User: How does a nanobody grip a helical surface where acidic side chains lie among hydrophobic ones? Covering the greasy patches can also strip water from nearby carboxylates, which then need other partners. The target is a MafI family immunity protein from Actinomycetes, possibly one domain of it.

Target: MDFRQAQADILALLDESPITSSDVRSDVRELVQVGEIGLAFDTICSWLFEDSLAISRSFYERLRVLANDLEEPAAVERLDELVVD

Starting nanobody: QVQLVESGGGLVQPGGSLRLSCAASGFSLDSGRNGYTGWFRQAPGQGLEAVAAILAGNGRTYYADSVKGRFTISRDNSKNTLYLQMNSLRAEDTAVYYCAALPRFFSLNYERWDYWGQGTLVTVSS

In silico complex, binder last:
Amino acid sequence: MDFRQAQADILALLDESPITSSDVRSDVRELVQVGEIGLAFDTICSWLFEDSLAISRSFYERLRVLANDLEEPAAVERLDELVVD
Amino acid sequence: QVQLVESGGGLVQPGGSLRLSCAASGFSLDSGRNGYTGWFRQAPGQGLEAVAAILAGNGRTYYADSVKGRFTISRDNSKNTLYLQMNSLRAEDTAVYYCAALPRFFSLNYERWDYWGQGTLVTVSS
């Protein structure tokens, strides 16, 4: 996995997400900057679930691809429940 | 009711080792989406610093750059206890070490973590 591409993917994921909390967005960016890509991904997924934020199917499929690439299948557990068609 | 109780601190010479323990009750270390547990430390006159953390389930870990290669976080699920093995200790590792748990999301910012132990003092001095 290309590290710089992973950073860009996580930042794009954050920007496209329904997450509006400035604290969460700031903390995710800090994790990306210090190279904690997996933890940044976990944070995005945890917040989506905790706040029950609706997501598109395409966004969910993006999460699944990244979860596989990062070996984080637990991070997307039950996030399919957030999908709105 | 969630409780975290640290033990294992003490005085140690530079280059020495200690193992800190954190006995958890009121929740399981190996379950939950927000199953992060970890260690923060506060050196004299300093703020709280994230040292190490571990995620329930797959066991993904975080280590501060200052401790990588020297400290190892682990857990024993049968005892519901979190550990921090500290090797090659240095004077700058002197701090009160706190066990923390169950933030709403993983963060290096101590303010995001909901549950805290009372701390155990580690002094590294010749």

Advisor: The nanobody starts with CDR3 against target D27, L31, T43 and W47, CDR1 near target F49 and E50, and CDR2 near target L39 and E72. All structures and shifts in binding described here are computed, with no measurement to confirm them. Numbering runs sequentially along each chain, without an antibody scheme. Mutations are always in the binder, and each step is made on and compared with the parent, the best design so far.

User: What does F105→Y do?

Advisor: F105, in CDR3, lies against target V24, D27, T43 and W47. With tyrosine, predicted affinity is much higher, and this becomes the parent. The ring keeps those neighbours while gaining a hydrogen bond to target D27, so the hydroxyl probably satisfies a partly covered carboxylate. The gain comes despite CDR2 losing hydrogen bonds to target L70 and E72.

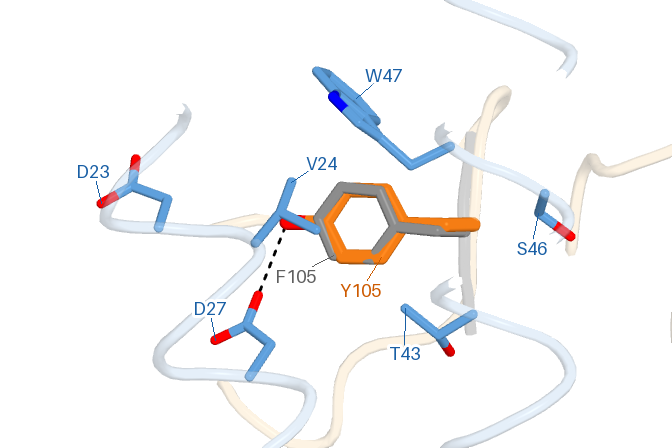
F105→Y, with the old side chain gray, the new one orange, and target residues including V24, D27, T43 and W47 blue. These views use one predicted model apiece and draw its polar contacts as dashes; the discussion ignores those that don't recur across predictions.

User: And N34→H?

Advisor: N34, in CDR1, hydrogen bonds to target S46 and E50. Histidine comes out behind in the prediction. It touches both but bonds only to S46, and binder R33 loses its bond to the target A75 backbone. The ring may fit this polar spot less well.

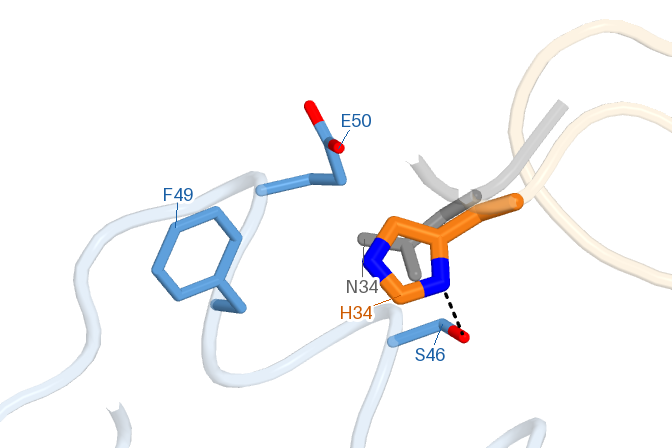
N34→H beside target S46, F49 and E50.

User: What about R104→A + R112→K?

Advisor: Both are in CDR3. R104 rests on target W47 and bonds to the E50 backbone, while R112 forms salt bridges with target D23 and D27. Predicted affinity is far lower. Alanine only grazes the target, lysine bridges to D27 alone, and the binder F106 backbone loses its hydrogen bond to target T43. Either mutation could be responsible.

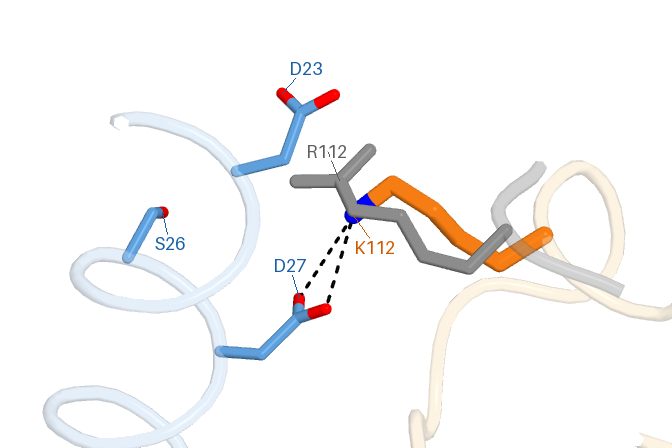
R112→K beside target D23, S26 and D27.

User: How does R33→S + R60→H + R112→H fare?

Advisor: R33, in CDR1, lies on target F49 and bonds to the A75 and E77 backbones. R60, in CDR2, pairs with target E72, and R112 with target D23 and D27. This step comes out far behind in the prediction. No reliable bound arrangement emerges, so new contacts are unknown, though removing so much positive charge beside an acidic surface is a plausible cause.

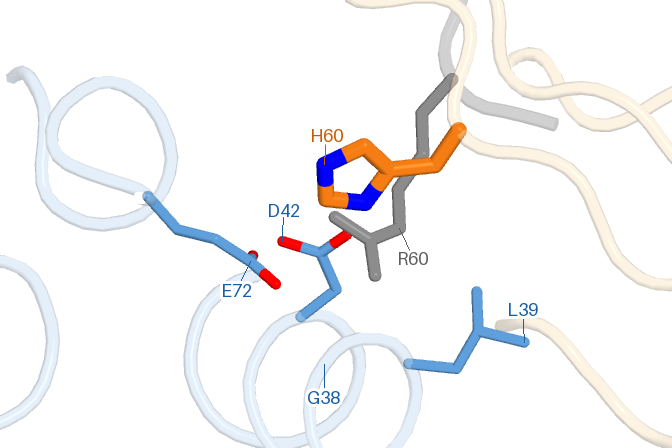
R60→H with target G38, L39, D42 and E72.

User: And N34→D + R112→I?

Advisor: N34 bonds to target S46 and E50, and R112 spans target D23 and D27. The pair gives much lower predicted affinity. Aspartate holds S46 but loses E50, perhaps through charge repulsion, and isoleucine merely brushes D27, with no salt bridges. The two effects cannot be separated.

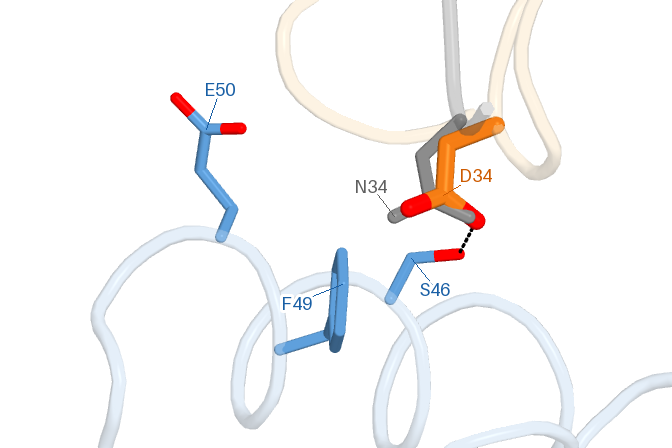
N34→D near target S46, F49 and E50.

User: What happens with R33→F?

Advisor: R33 touches target F49 and E77 and bonds to the A75 and E77 backbones. Predicted affinity is lower. Phenylalanine sits against target S46 and F49 but cannot donate those bonds, and binder N34 loses its bond to target E50. Packing alone apparently does not replace arginine's polar reach.

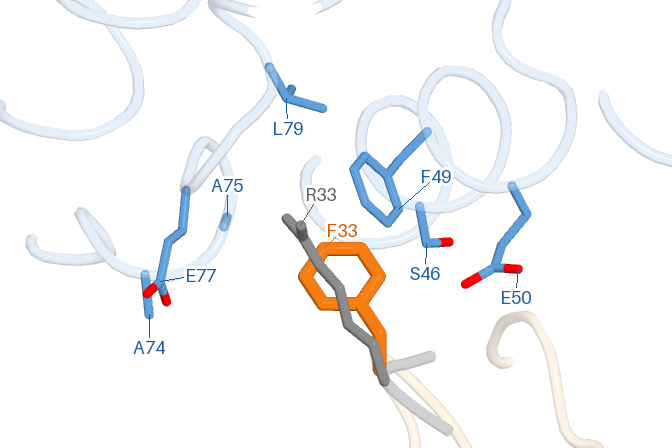
R33→F among target S46, F49, A75 and E77.

User: What about R104→N + Y105→F?

Advisor: R104 contacts target W47 and E50, and Y105 bonds to target D27. The prediction puts this variant far behind. Asparagine hardly reaches target S46 and E50, while phenylalanine keeps only target T43 and W47. Undoing the first step probably contributes, but the share due to position 104 is unknown.

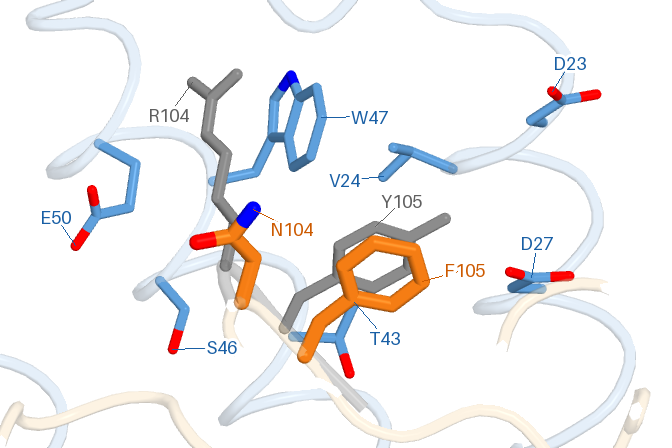
R104→N + Y105→F with target D27, T43, W47 and E50.

User: And N34→S + Y36→W?

Advisor: N34 bonds to target S46 and E50, while Y36, also in CDR1, only skims target L39 and D42 in the parent. This step comes out ahead in the prediction, and both mutations join Y105 in the parent. Serine retains the E50 bond, and tryptophan settles against L39. The larger ring may cover that leucine better, although neither mutation is tested alone.

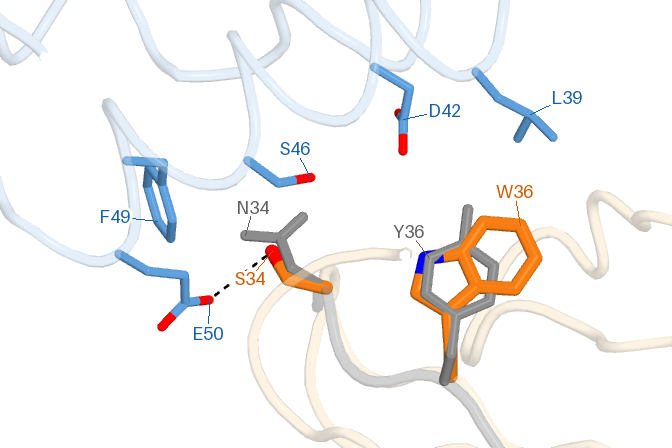
N34→S + Y36→W with target L39, D42, S46 and E50.

User: What does W36→Y + Y105→F do?

Advisor: W36 covers target L39, and Y105 bonds to target D27. Predicted affinity is much lower. Both new rings keep the same packing partners, but the D27 bond disappears, and a new salt bridge from binder R60 to target D42 does not compensate. Given the first step, the missing hydroxyl is a likely contributor.

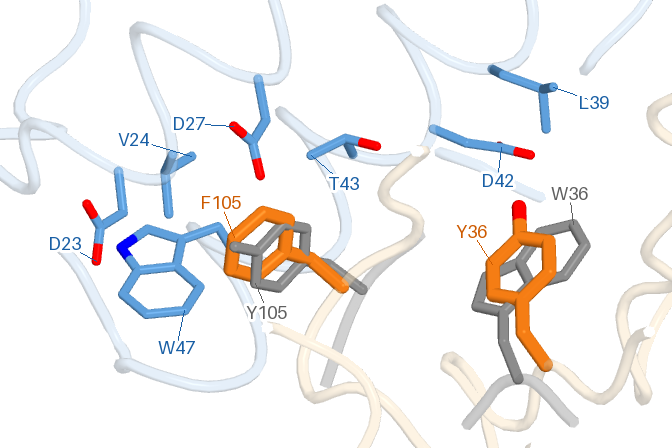
W36→Y + Y105→F with target D27, L39, D42 and W47.

User: And S34→N + Y105→F?

Advisor: S34 bonds to target E50, and Y105 to target D27. The combination falls far behind in the prediction. Asparagine bonds to target S46 as well as E50, but phenylalanine loses hold of target V24 and D27. This again suggests that the hydroxyl matters, without isolating position 34.

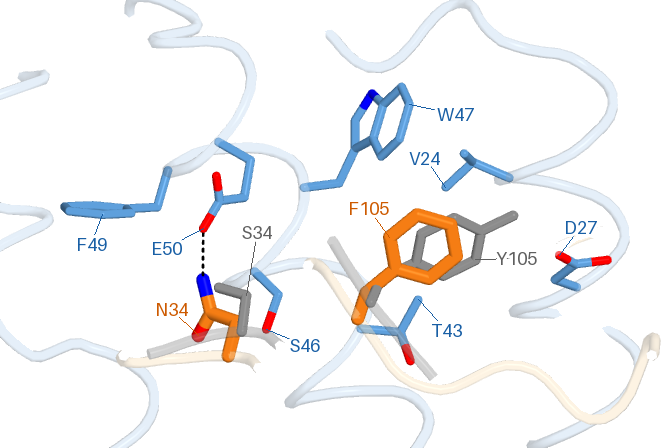
S34→N + Y105→F with target V24, D27, S46 and E50.

User: How about R104→K?

Advisor: R104 lies against target W47 and E50 and bonds to the E50 backbone. Predicted affinity is about unchanged, so the parent keeps arginine. Lysine preserves the packing without the bond, suggesting that a long, positive side chain matters more than that particular bond.

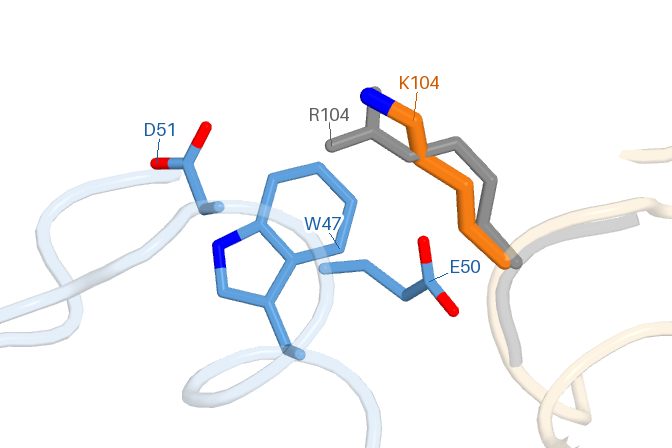
R104→K beside target W47, E50 and D51.

User: What happens with R33→V + S34→Y?

Advisor: R33 engages target F49, A75 and E77, and S34 bonds to target E50. Here predicted affinity is far lower. Neither new residue keeps a stable contact, and the binder F106 backbone bond to target T43 goes too. Valine may be too short, tyrosine too bulky, or both.

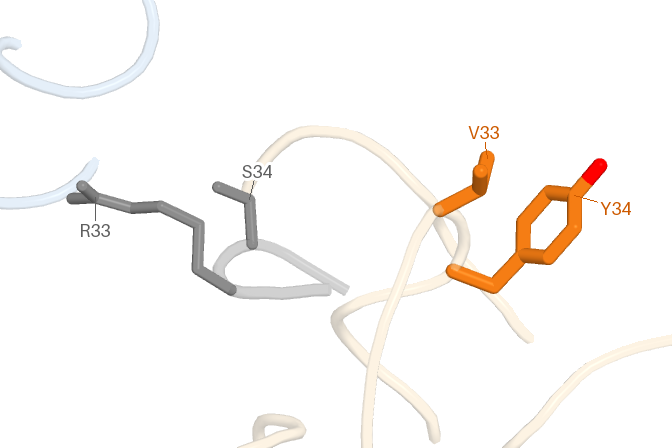
R33→V + S34→Y, with the parent overlaid on the new pose and no target residues drawn.

User: And Y105→F + R112→L?

Advisor: Both original residues engage target D27, and R112 also pairs with target D23. The variant comes out far behind in the prediction. Phenylalanine keeps its packing and leucine touches D23, but the hydrogen bond and salt bridges vanish. Those carboxylates are probably left covered yet short of polar partners.

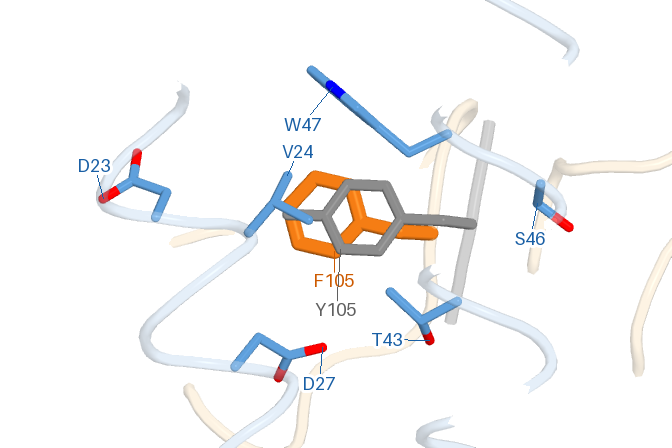
Y105→F among target D23, V24, D27, T43 and W47.

User: What about R33→F + Y105→N + S107→K?

Advisor: R33 contacts target F49, A75 and E77, Y105 nestles among target V24, D27, T43 and W47, and S107 in CDR3 bonds to target D27. Predicted affinity is much lower. The modelled placement is too uncertain for contacts to explain this. R33→F is unfavourable alone, and losing the ring at 105 may add to the cost.

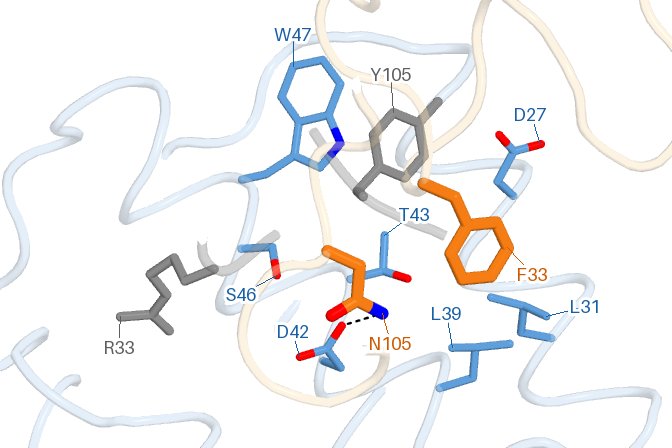
R33→F + Y105→N with target D27, L31, T43 and W47.

User: And L55→S + R60→K + L102→I?

Advisor: L55 in CDR2 and L102 in CDR3 have no lasting target contact, while R60 touches target G38 and L39 and pairs with E72. Predicted affinity is higher, and all three mutations enter the parent. Lysine keeps the salt bridge and lies against L39 and E72, while the other two still make no stable contact. Such small contact changes do not clearly explain the gain or assign the credit.

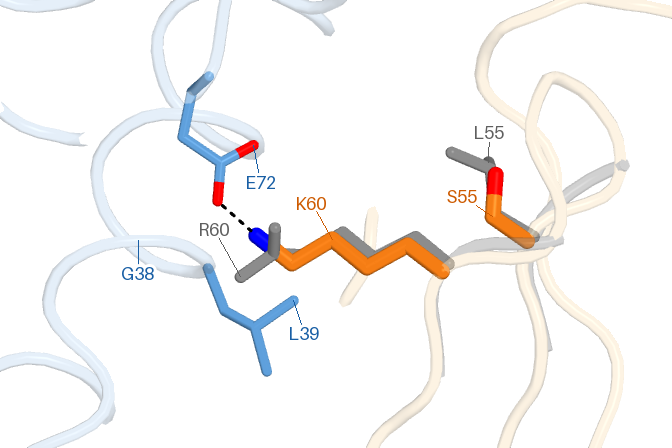
L55→S + R60→K with target G38, L39 and E72.

User: How does S107→M + L108→F + R112→K fare?

Advisor: In CDR3, S107 bonds to target D27, L108 rests on target E30 and L31, and R112 bridges target D23 and D27. This step lands far behind in the prediction. Methionine touches D27, E30 and L31 without a hydrogen bond, phenylalanine shifts to target L31 and V34, and lysine holds only D27. Binder F106 also loses its contact with target L31 and its bond to T43. Crowding and lost polar bonds may both contribute.

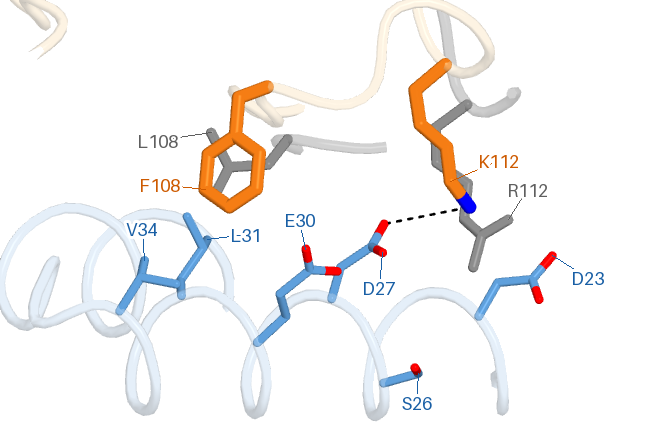
L108→F + R112→K with target D23, D27, L31 and V34.

User: What does W36→R do?

Advisor: W36 sits against target L39. Arginine comes out behind in the prediction. It gains a salt bridge to target D42 but gives up the leucine, so hydrophobic cover seems worth more here than another charge pair.

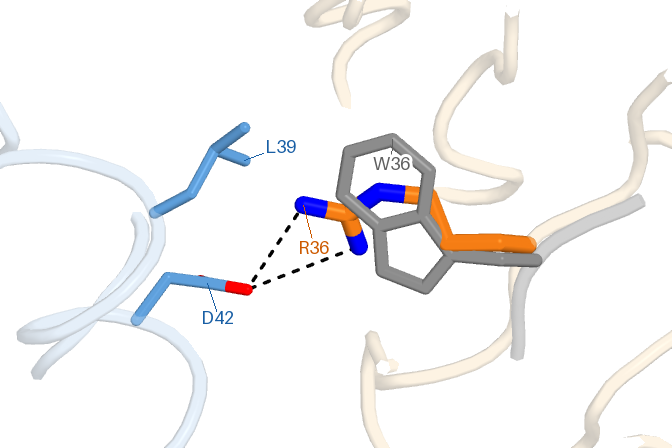
W36→R beside target L39 and D42.

User: And N58→I + L108→F + R112→G?

Advisor: N58, in CDR2, grazes target A74, L108 touches target E30 and L31, and R112 pairs with target D23 and D27. Predicted affinity is far lower. Isoleucine still only grazes A74, phenylalanine adds target V34, and glycine makes no lasting contact. The lost salt bridges are a likely cause, along with the loss of binder F106's bond to target T43, though no mutation is isolated.

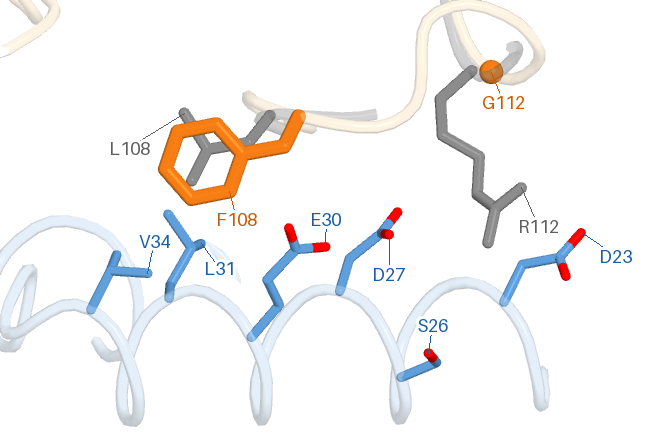
L108→F + R112→G with target D23, D27, E30, L31 and V34.

User: Which design is best overall?

Advisor: It carries N34→S + Y36→W + L55→S + R60→K + L102→I + F105→Y. Its predicted affinity is far higher than the starting nanobody's, and its interface is modelled with confidence.

Final nanobody: QVQLVESGGGLVQPGGSLRLSCAASGFSLDSGRSGWTGWFRQAPGQGLEAVAAISAGNGKTYYADSVKGRFTISRDNSKNTLYLQMNSLRAEDTAVYYCAAIPRYFSLNYERWDYWGQGTLVTVSS

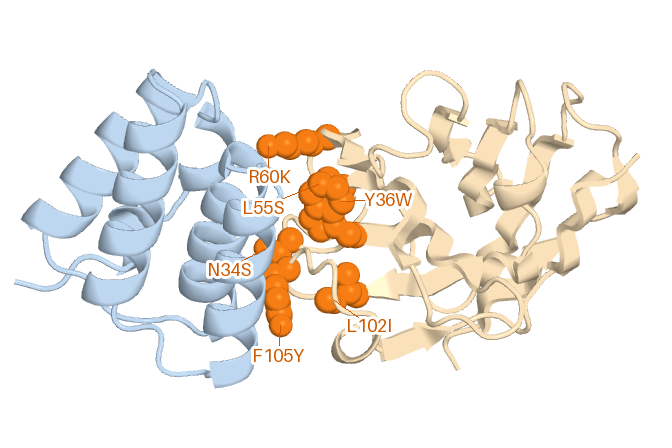
The whole final complex, with the target pale blue, the binder pale orange, and side chains that differ from the start as orange spheres.

User: So what does this target want from a binder?

Advisor: The predictions favour hydrophobic packing that also supplies partners for the carboxylates. The clearest case is tyrosine at binder position 105, with its ring against target V24, T43 and W47 and its hydroxyl on D27. Binder S107 bonds to the same aspartate, and binder R112 bridges it and target D23. Every replacement of R112 falls far behind in the prediction, though always alongside other mutations. Binder F106 and L108 cover target L31, and position 104 accepts arginine or lysine against target W47.

In CDR1, the predictions favour arginine at 33 to reach the target backbone, a small hydrogen-bonding residue at 34 for target E50, and a large aromatic at 36 over target L39. In CDR2, a positive residue at 60 pairs with target E72, while binder Y62, never varied, rests on target E36 and L39.

They argue against dropping the hydroxyl at 105, putting bulky or acidic residues at 34, trading the arginines at 33 or 112 for hydrophobic side chains, and exchanging the packing at 36 for a salt bridge.